# Nanobody mutations at the surface of a DUF6916 family protein

The target is a DUF6916 family protein from Nocardioides aromaticivorans, possibly a single domain of it.

Target sequence: MQWLTHDDFAGRIGETFTVATADGGRVALVLVEATLGPDLGGPGPDGATRHQFALVLDGPDGLGQAVRRVEHGDLGTIDLFLVPIGHGRYEAAFG

Starting nanobody: EVQLVESGGGVVQPGGSLRLSCVASRISISDDAVAWYRQTPGNQRDWLATIITESLIVYADSVKGRFTVSRDNAKNTVYLQMNSLRPEDTALYYCRDNDYGYWGQGTLVTVSS

In silico complex, binder last:
Amino acid sequence: MQWLTHDDFAGRIGETFTVATADGGRVALVLVEATLGPDLGGPGPDGATRHQFALVLDGPDGLGQAVRRVEHGDLGTIDLFLVPIGHGRYEAAFG
Amino acid sequence: EVQLVESGGGVVQPGGSLRLSCVASRISISDDAVAWYRQTPGNQRDWLATIITESLIVYADSVKGRFTVSRDNAKNTVYLQMNSLRPEDTALYYCRDNDYGYWGQGTLVTVSS
């Protein structure tokens, strides 16, 4: 997956994404929302464009804000900037 | 070949309860995240719940408080306990092993008076 869009996630509500933690462990988060943003994001590789969008993932509390390596069986390895928003939920925004 | 098989569907009156089972063969699902979905004709599958561990289960808001997921690792089985059933719960119910991406074939639940 070179350039991800909302459509890569919209059909995957309820699927799990595995995040490596700093202590060498792994935690699973569940994709619970994938929401189109109001505006077109900035240009991607080779001038590709996409609408802004955001994901909400749910799982164990306590992950700090960071760019994290995330694995998914179909999407492979992706880096997500995960921002904790409370109660075991994390947002990843795509511009 | 790997199979997930749902069972326990049937016809039930509104307010009733059913317990669905998802049994795996050829893989162990005891350490896997397993999800339940449902689907009505002409619509996308709706996510209901995902069990990650026995103490970490995520529910869709639409079923929280009425549906409960559990598992029995000795039987390689995940359950969906459905209580206070409503006609709008009528659907084909699927389990999915999220670690491998396998789907079951579905079990039909009909809630009607």

The target site comprises strand residues Gly14, Glu15, Thr16, Ala28, Val30, Val32 and Asp58, with loop residues Ile13, Gly59, Pro60 and Asp74. The nanobody meets it through all three complementarity-determining regions (CDRs) and framework residues Tyr37 and Trp47. Numbering is sequential along each chain and follows no antibody scheme.

All structures and binding outcomes are computer predictions, not measurements. Every mutation is in the nanobody, and each mutant is built on and compared with the reference, the best design up to that point.

## 1. Leu56→Phe/Arg96→Ser

Leu56→Phe/Arg96→Ser produces much weaker predicted binding. In the reference, CDR2 Leu56 rests on target Gly59 and Pro60, and CDR3 Arg96 forms a salt bridge with target Glu15. The mutant cannot be placed reliably. Serine cannot replace the charge pair and phenylalanine may fit the loop poorly, but their effects are not separated.

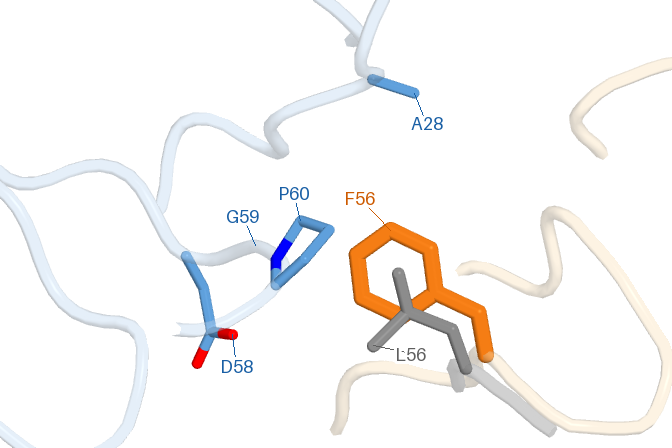
Leu56→Phe near target Asp58, Gly59 and Pro60, with the old side chain gray, the new one orange and target residues blue. Here and below, any dashes link polar atoms that lie close in one sampled model; only those that persist from model to model count as bonds in the text.

## 2. Val58→Gly

Engineered into the reference, Val58→Gly greatly loosens modelled binding. Val58 in CDR2 packs against target Val30 and Asp58. Glycine removes that side chain and makes the backbone more flexible, either of which could explain why no dependable complex emerges.

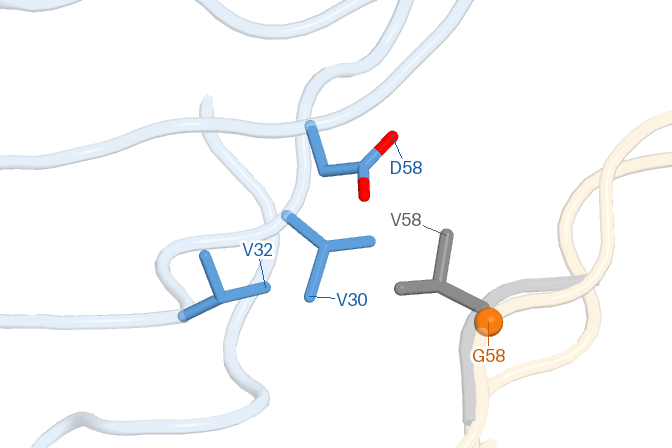
Val58→Gly laid onto the reference pose, with target Val30, Val32 and Asp58.

## 3. Asn98→Ile

Asn98→Ile pushes predicted binding sharply downward. Asn98 in CDR3 hydrogen-bonds to the backbone of target Gly14 and lies against Glu15 and Thr16. The mutant's orientation is uncertain, plausibly because a hydrocarbon side chain cannot satisfy the exposed polar groups of this strand.

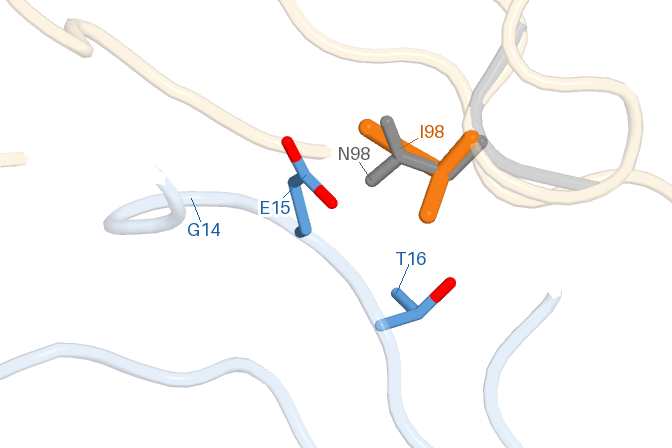
Asn98→Ile laid onto the reference pose, with target Gly14, Glu15 and Thr16.

## 4. Val58→Glu/Arg96→Ser/Asn98→Asp

It would seem that Val58→Glu/Arg96→Ser/Asn98→Asp leaves predicted affinity far lower. The mutations place acids where the reference touches target Asp58 and Glu15, and remove the arginine that pairs with Glu15. No well-defined complex results. Charge repulsion is a reasonable inference, though no single mutation can be blamed.

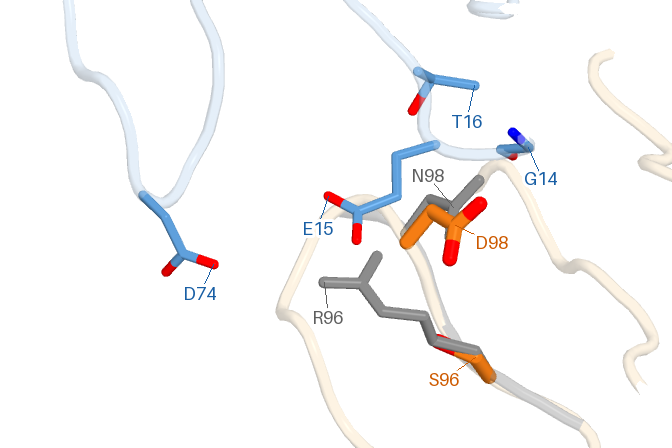
Asn98→Asp and Arg96→Ser laid onto the reference pose, with target Gly14, Glu15, Thr16 and Asp74.

## 5. Val58→Leu

For Val58→Leu, the computed result is a large loss of binding relative to the reference. Leucine is hydrophobic like valine, yet no reliable placement against target Val30 and Asp58 is found. It branches one carbon farther from the backbone, so shape probably matters here as well as hydrophobicity.

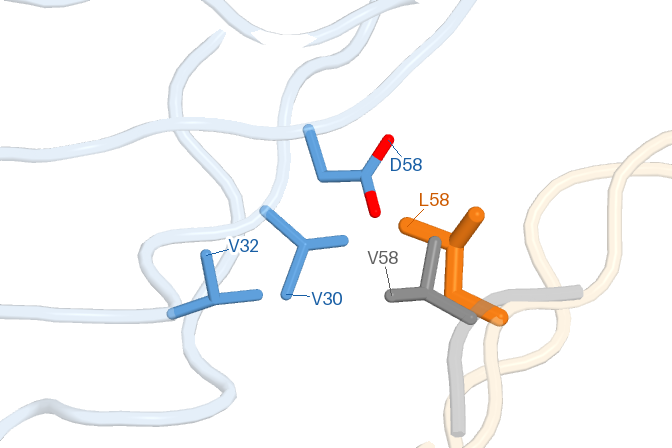
Val58→Leu with target Val30, Val32 and Asp58.

## 6. Ala33→Leu/Thr50→Ile/Asn98→Gln

Ala33→Leu/Thr50→Ile/Asn98→Gln yields far weaker predicted binding. In the reference, CDR1 Ala33 touches target Thr16, while CDR2 Thr50 contacts target Val30 and, like Asn98, hydrogen-bonds to the Gly14 backbone. Isoleucine lacks the hydroxyl and glutamine moves the amide outward. Both bonds may therefore suffer, but the mutant's pose is too uncertain to tell.

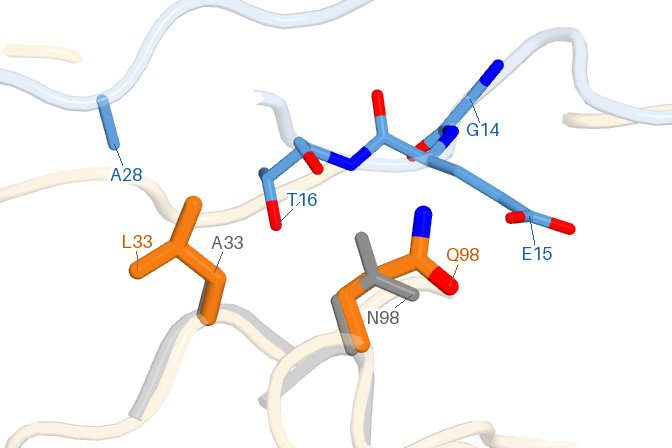
Asn98→Gln and Ala33→Leu laid onto the reference pose, with target Gly14, Glu15, Thr16 and Ala28.

## 7. Ala33→Gln/Thr50→Ile/Arg96→Phe

Introduced into the reference, Ala33→Gln/Thr50→Ile/Arg96→Phe severely loosens modelled binding. The mutant enlarges the side chain facing target Thr16, and gives up both the hydroxyl near target Gly14 and the positive charge beside Glu15. It has no convincing docked arrangement, and any of these changes could contribute.

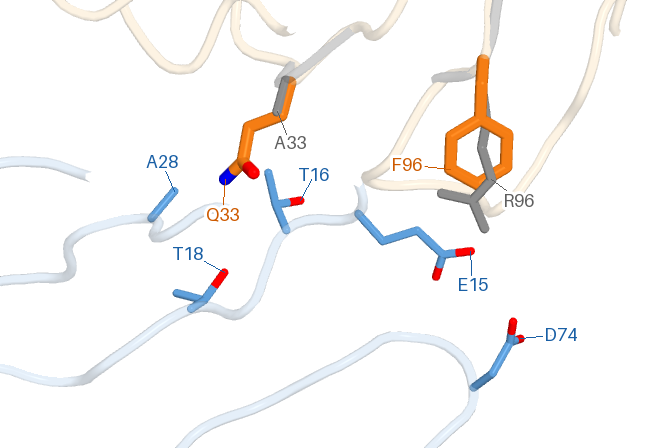
Arg96→Phe and Ala33→Gln laid onto the reference pose, with target Glu15, Thr16, Ala28 and Asp74.

## 8. Ala33→Leu

Ala33→Leu drives predicted binding steeply downward. Even alone, this mutation leaves the nanobody without a settled position. Alanine reaches target Thr16 with just a methyl group, so leucine may be hard to accommodate without shifting neighbouring contacts.

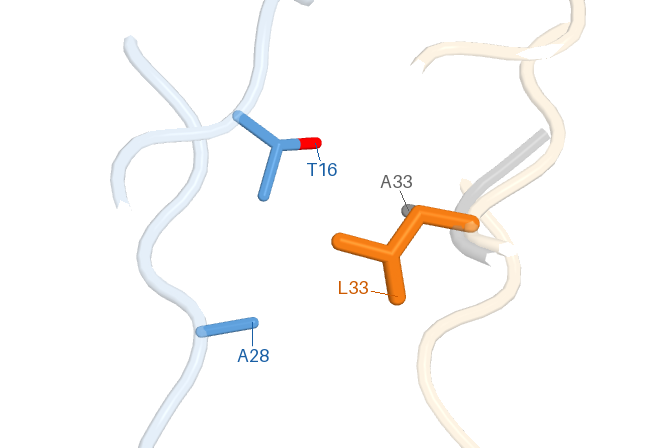
Ala33→Leu with target Thr16 and Ala28.

## 9. Asn98→Met

Asn98→Met appears to leave computed affinity much lower. Methionine is flexible but has no amide to bond with the backbone of target Gly14, and the complex is again poorly defined. Together with the isoleucine result, this suggests that nonpolar packing cannot replace the hydrogen bond.

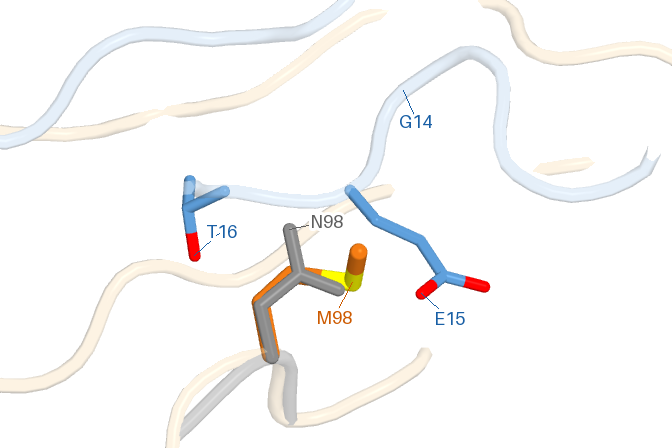
Asn98→Met laid onto the reference pose, with target Gly14, Glu15 and Thr16.

## 10. Thr50→Asn/Leu56→Phe/Arg96→Ser

Predicted binding of Thr50→Asn/Leu56→Phe/Arg96→Ser falls far below that of the reference. Asparagine can form hydrogen bonds but lacks threonine's methyl group for packing against target Val30. No trustworthy pose emerges. Because the other two mutations give the same result without it, little is learned about position 50.

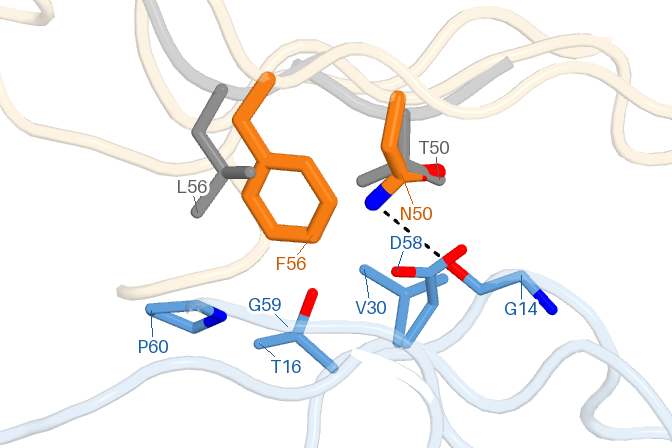
Leu56→Phe and Thr50→Asn with target Gly14, Val30, Gly59 and Pro60.

## 11. Glu54→Asp/Ser55→Glu

Glu54→Asp/Ser55→Glu produces tighter predicted binding, and the mutant becomes the reference. Neither CDR2 position makes a persistent contact with the target before or after, so contacts do not explain the gain. An indirect effect on the loop bearing Ile52 and Leu56 is possible.

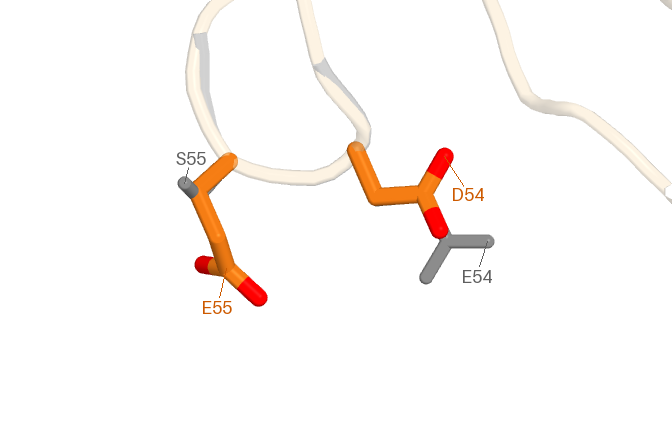
Glu54→Asp and Ser55→Glu, with no target residue close enough to be drawn.

## 12. Ala33→Pro/Val58→Ile/Tyr100→Asn

Engineered into the new reference, Ala33→Pro/Val58→Ile/Tyr100→Asn tightens modelled binding, and all three mutations are carried forward. Pro33 keeps the contact with target Thr16, and Ile58 those with target Val30 and Asp58. Position 100 in CDR3 has no lasting contact in either form.

Proline is compact and may stiffen CDR1. Isoleucine, unlike leucine, retains valine's branch at the β-carbon while adding a carbon. Either could help, but the gain belongs to the set.

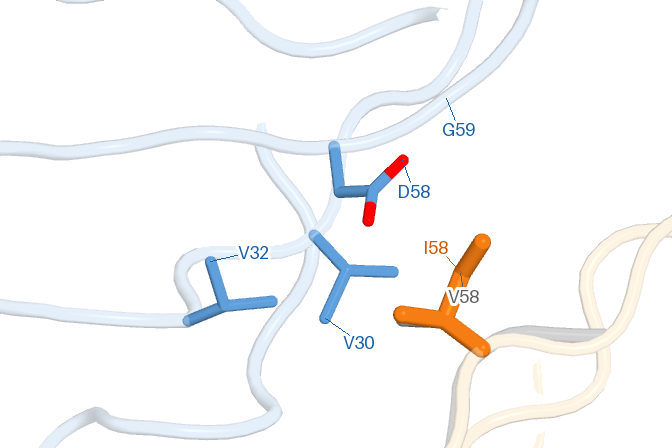
Val58→Ile with target Val30, Val32, Asp58 and Gly59.

## 13. Pro33→Phe/Ile52→Val/Arg96→Lys

Pro33→Phe/Ile52→Val/Arg96→Lys moves predicted binding downward, and the reference stands. Phe33 reaches beyond target Thr16 to Arg26 and Ala28. Val52 in CDR2 keeps target Ala28 but trades Val30 for Pro60. Lys96, although positive, loses the salt bridge to target Glu15.

Target Arg26 gains a backbone hydrogen bond with nanobody Asp31 and a salt bridge with nanobody Asp99. However, nanobody Tyr37 and Asn98 lose their bonds to the backbones of target Ile13 and Gly14. A large residue at 33 can thus dock, but in an apparently shifted interface whose new contacts do not repay the losses.

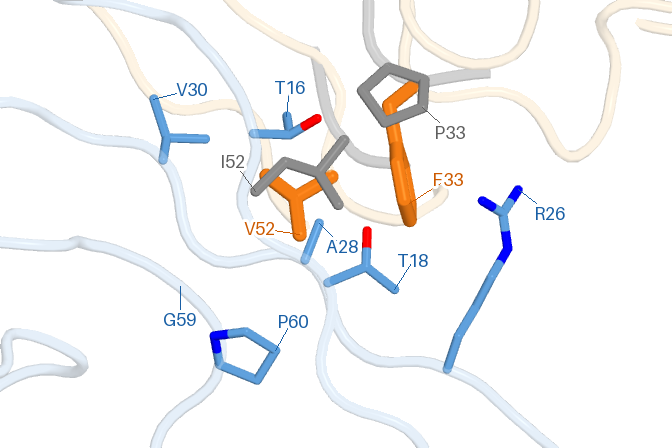
Ile52→Val and Pro33→Phe with target Thr16, Arg26, Ala28, Val30 and Pro60.

## 14. Ile57→Val

It would seem that Ile57→Val leaves predicted affinity higher, and this mutant becomes the reference. Neither side chain at this CDR2 position steadily touches the target, and a hydrogen bond from nanobody Asn98 to target Thr16 disappears. Contacts do not account for the gain, although the smaller residue may help seat its neighbours, Leu56 and Ile58.

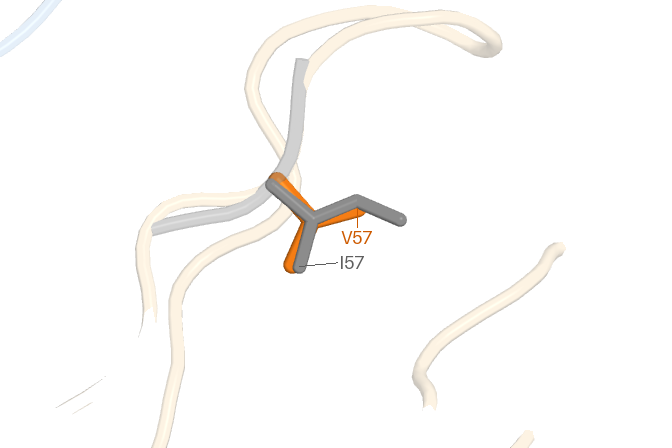
Ile57→Val, with no target residue near enough to be drawn.

## 15. Ala35→Leu/Thr50→Gly/Leu56→Asp

For Ala35→Leu/Thr50→Gly/Leu56→Asp, computed binding shows a large loss relative to the reference. CDR1 Ala35 only grazes target Gly14, and leucine may crowd it. Glycine strips away the Thr50 side chain facing target Gly14 and Val30, while aspartate puts a charge where Leu56 covers target Gly59 and Pro60. The mutant docks ambiguously, and the causes cannot be separated.

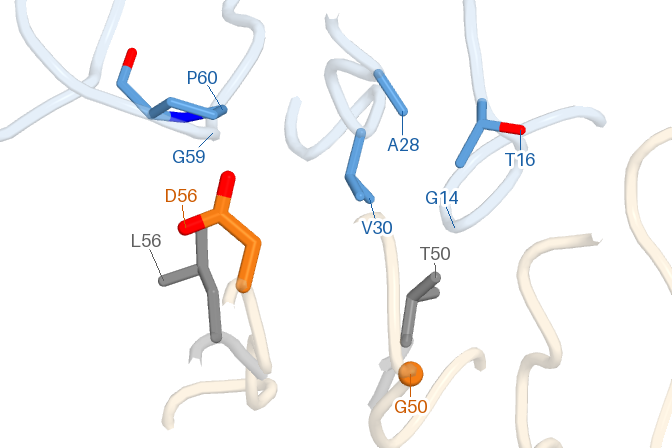
Thr50→Gly and Leu56→Asp laid onto the reference pose, with target Gly14, Val30, Gly59 and Pro60.

## 16. Arg96→Tyr

Arg96→Tyr gives much weaker predicted binding. The salt bridge to target Glu15 vanishes, and tyrosine finds no stable contact. Nanobody Asn98 switches its backbone partner from target Gly14 to Thr16, and nanobody Ile52 leaves target Ala28. Arginine therefore seems to hold the wider interface in register, a role that fits the earlier lysine mutant too.

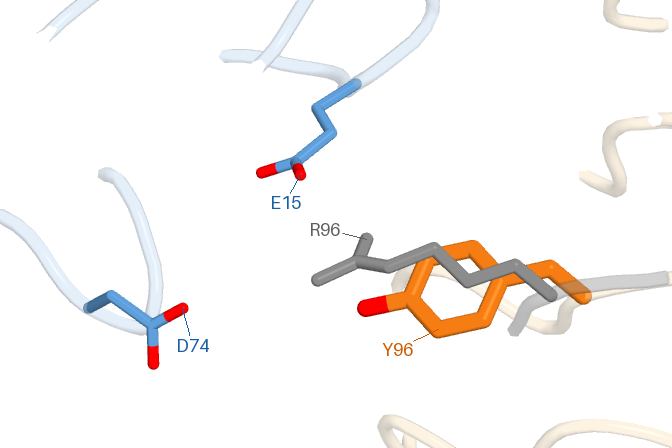
Arg96→Tyr with target Glu15 and Asp74.

## 17. Leu56→His

Placed in the reference, Leu56→His greatly loosens modelled binding. Histidine still contacts target Gly59 and Pro60, and nanobody Asn98 regains its hydrogen bond to target Thr16, so the contacts alone do not explain the loss. A flat, polar ring may suit this loop less well than an aliphatic side chain.

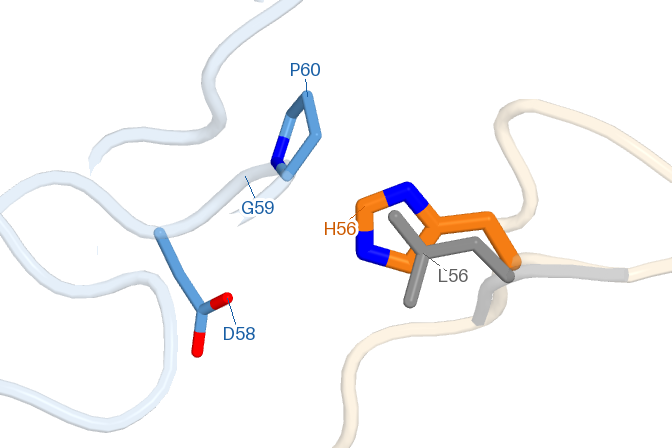
Leu56→His with target Asp58, Gly59 and Pro60.

## The best design and what the target favors

The best design is mutant 14, which carries Ala33→Pro/Glu54→Asp/Ser55→Glu/Ile57→Val/Val58→Ile/Tyr100→Asn. It has a confidently modelled interface and is predicted to bind far better than the starting nanobody.

Final nanobody: EVQLVESGGGVVQPGGSLRLSCVASRISISDDPVAWYRQTPGNQRDWLATIITDELVIYADSVKGRFTVSRDNAKNTVYLQMNSLRPEDTALYYCRDNDNGYWGQGTLVTVSS

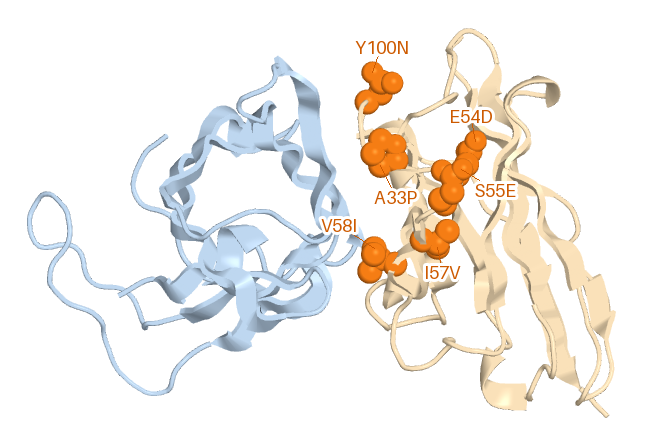
The final complex, with the target pale blue, the nanobody pale orange and side chains that differ from the start as orange spheres.

Along target Ile13 to Thr16, the predictions favor precisely placed polar groups. Nanobody Arg96 pairs with Glu15, Asn98 and Thr50 bond to the Gly14 backbone, and Tyr37 bonds to the Ile13 backbone. Single mutants support Arg96 and Asn98, whereas Thr50 is changed only in combinations. A compact residue at nanobody position 33, proline or alanine, suits target Thr16.

Across the neighbouring surface, they favor closely fitted nonpolar side chains. Nanobody Trp47, never varied, covers target Ile13, Gly14, Val30 and Val32. Ile52 meets target Ala28 and Val30, Leu56 meets target Gly59 and Pro60, and a β-branched isoleucine or valine at 58 meets target Val30 and Asp58.

The predictions argue against replacing Arg96 and against nonpolar residues at 98, leucine at 33, glycine or leucine at 58, and histidine at 56. Acids facing target Glu15 or Asp58 also look unfavorable, though only in combined mutants. Gains come instead from changes that preserve the main contacts, including modest ones at the noncontacting CDR2 positions 54, 55 and 57.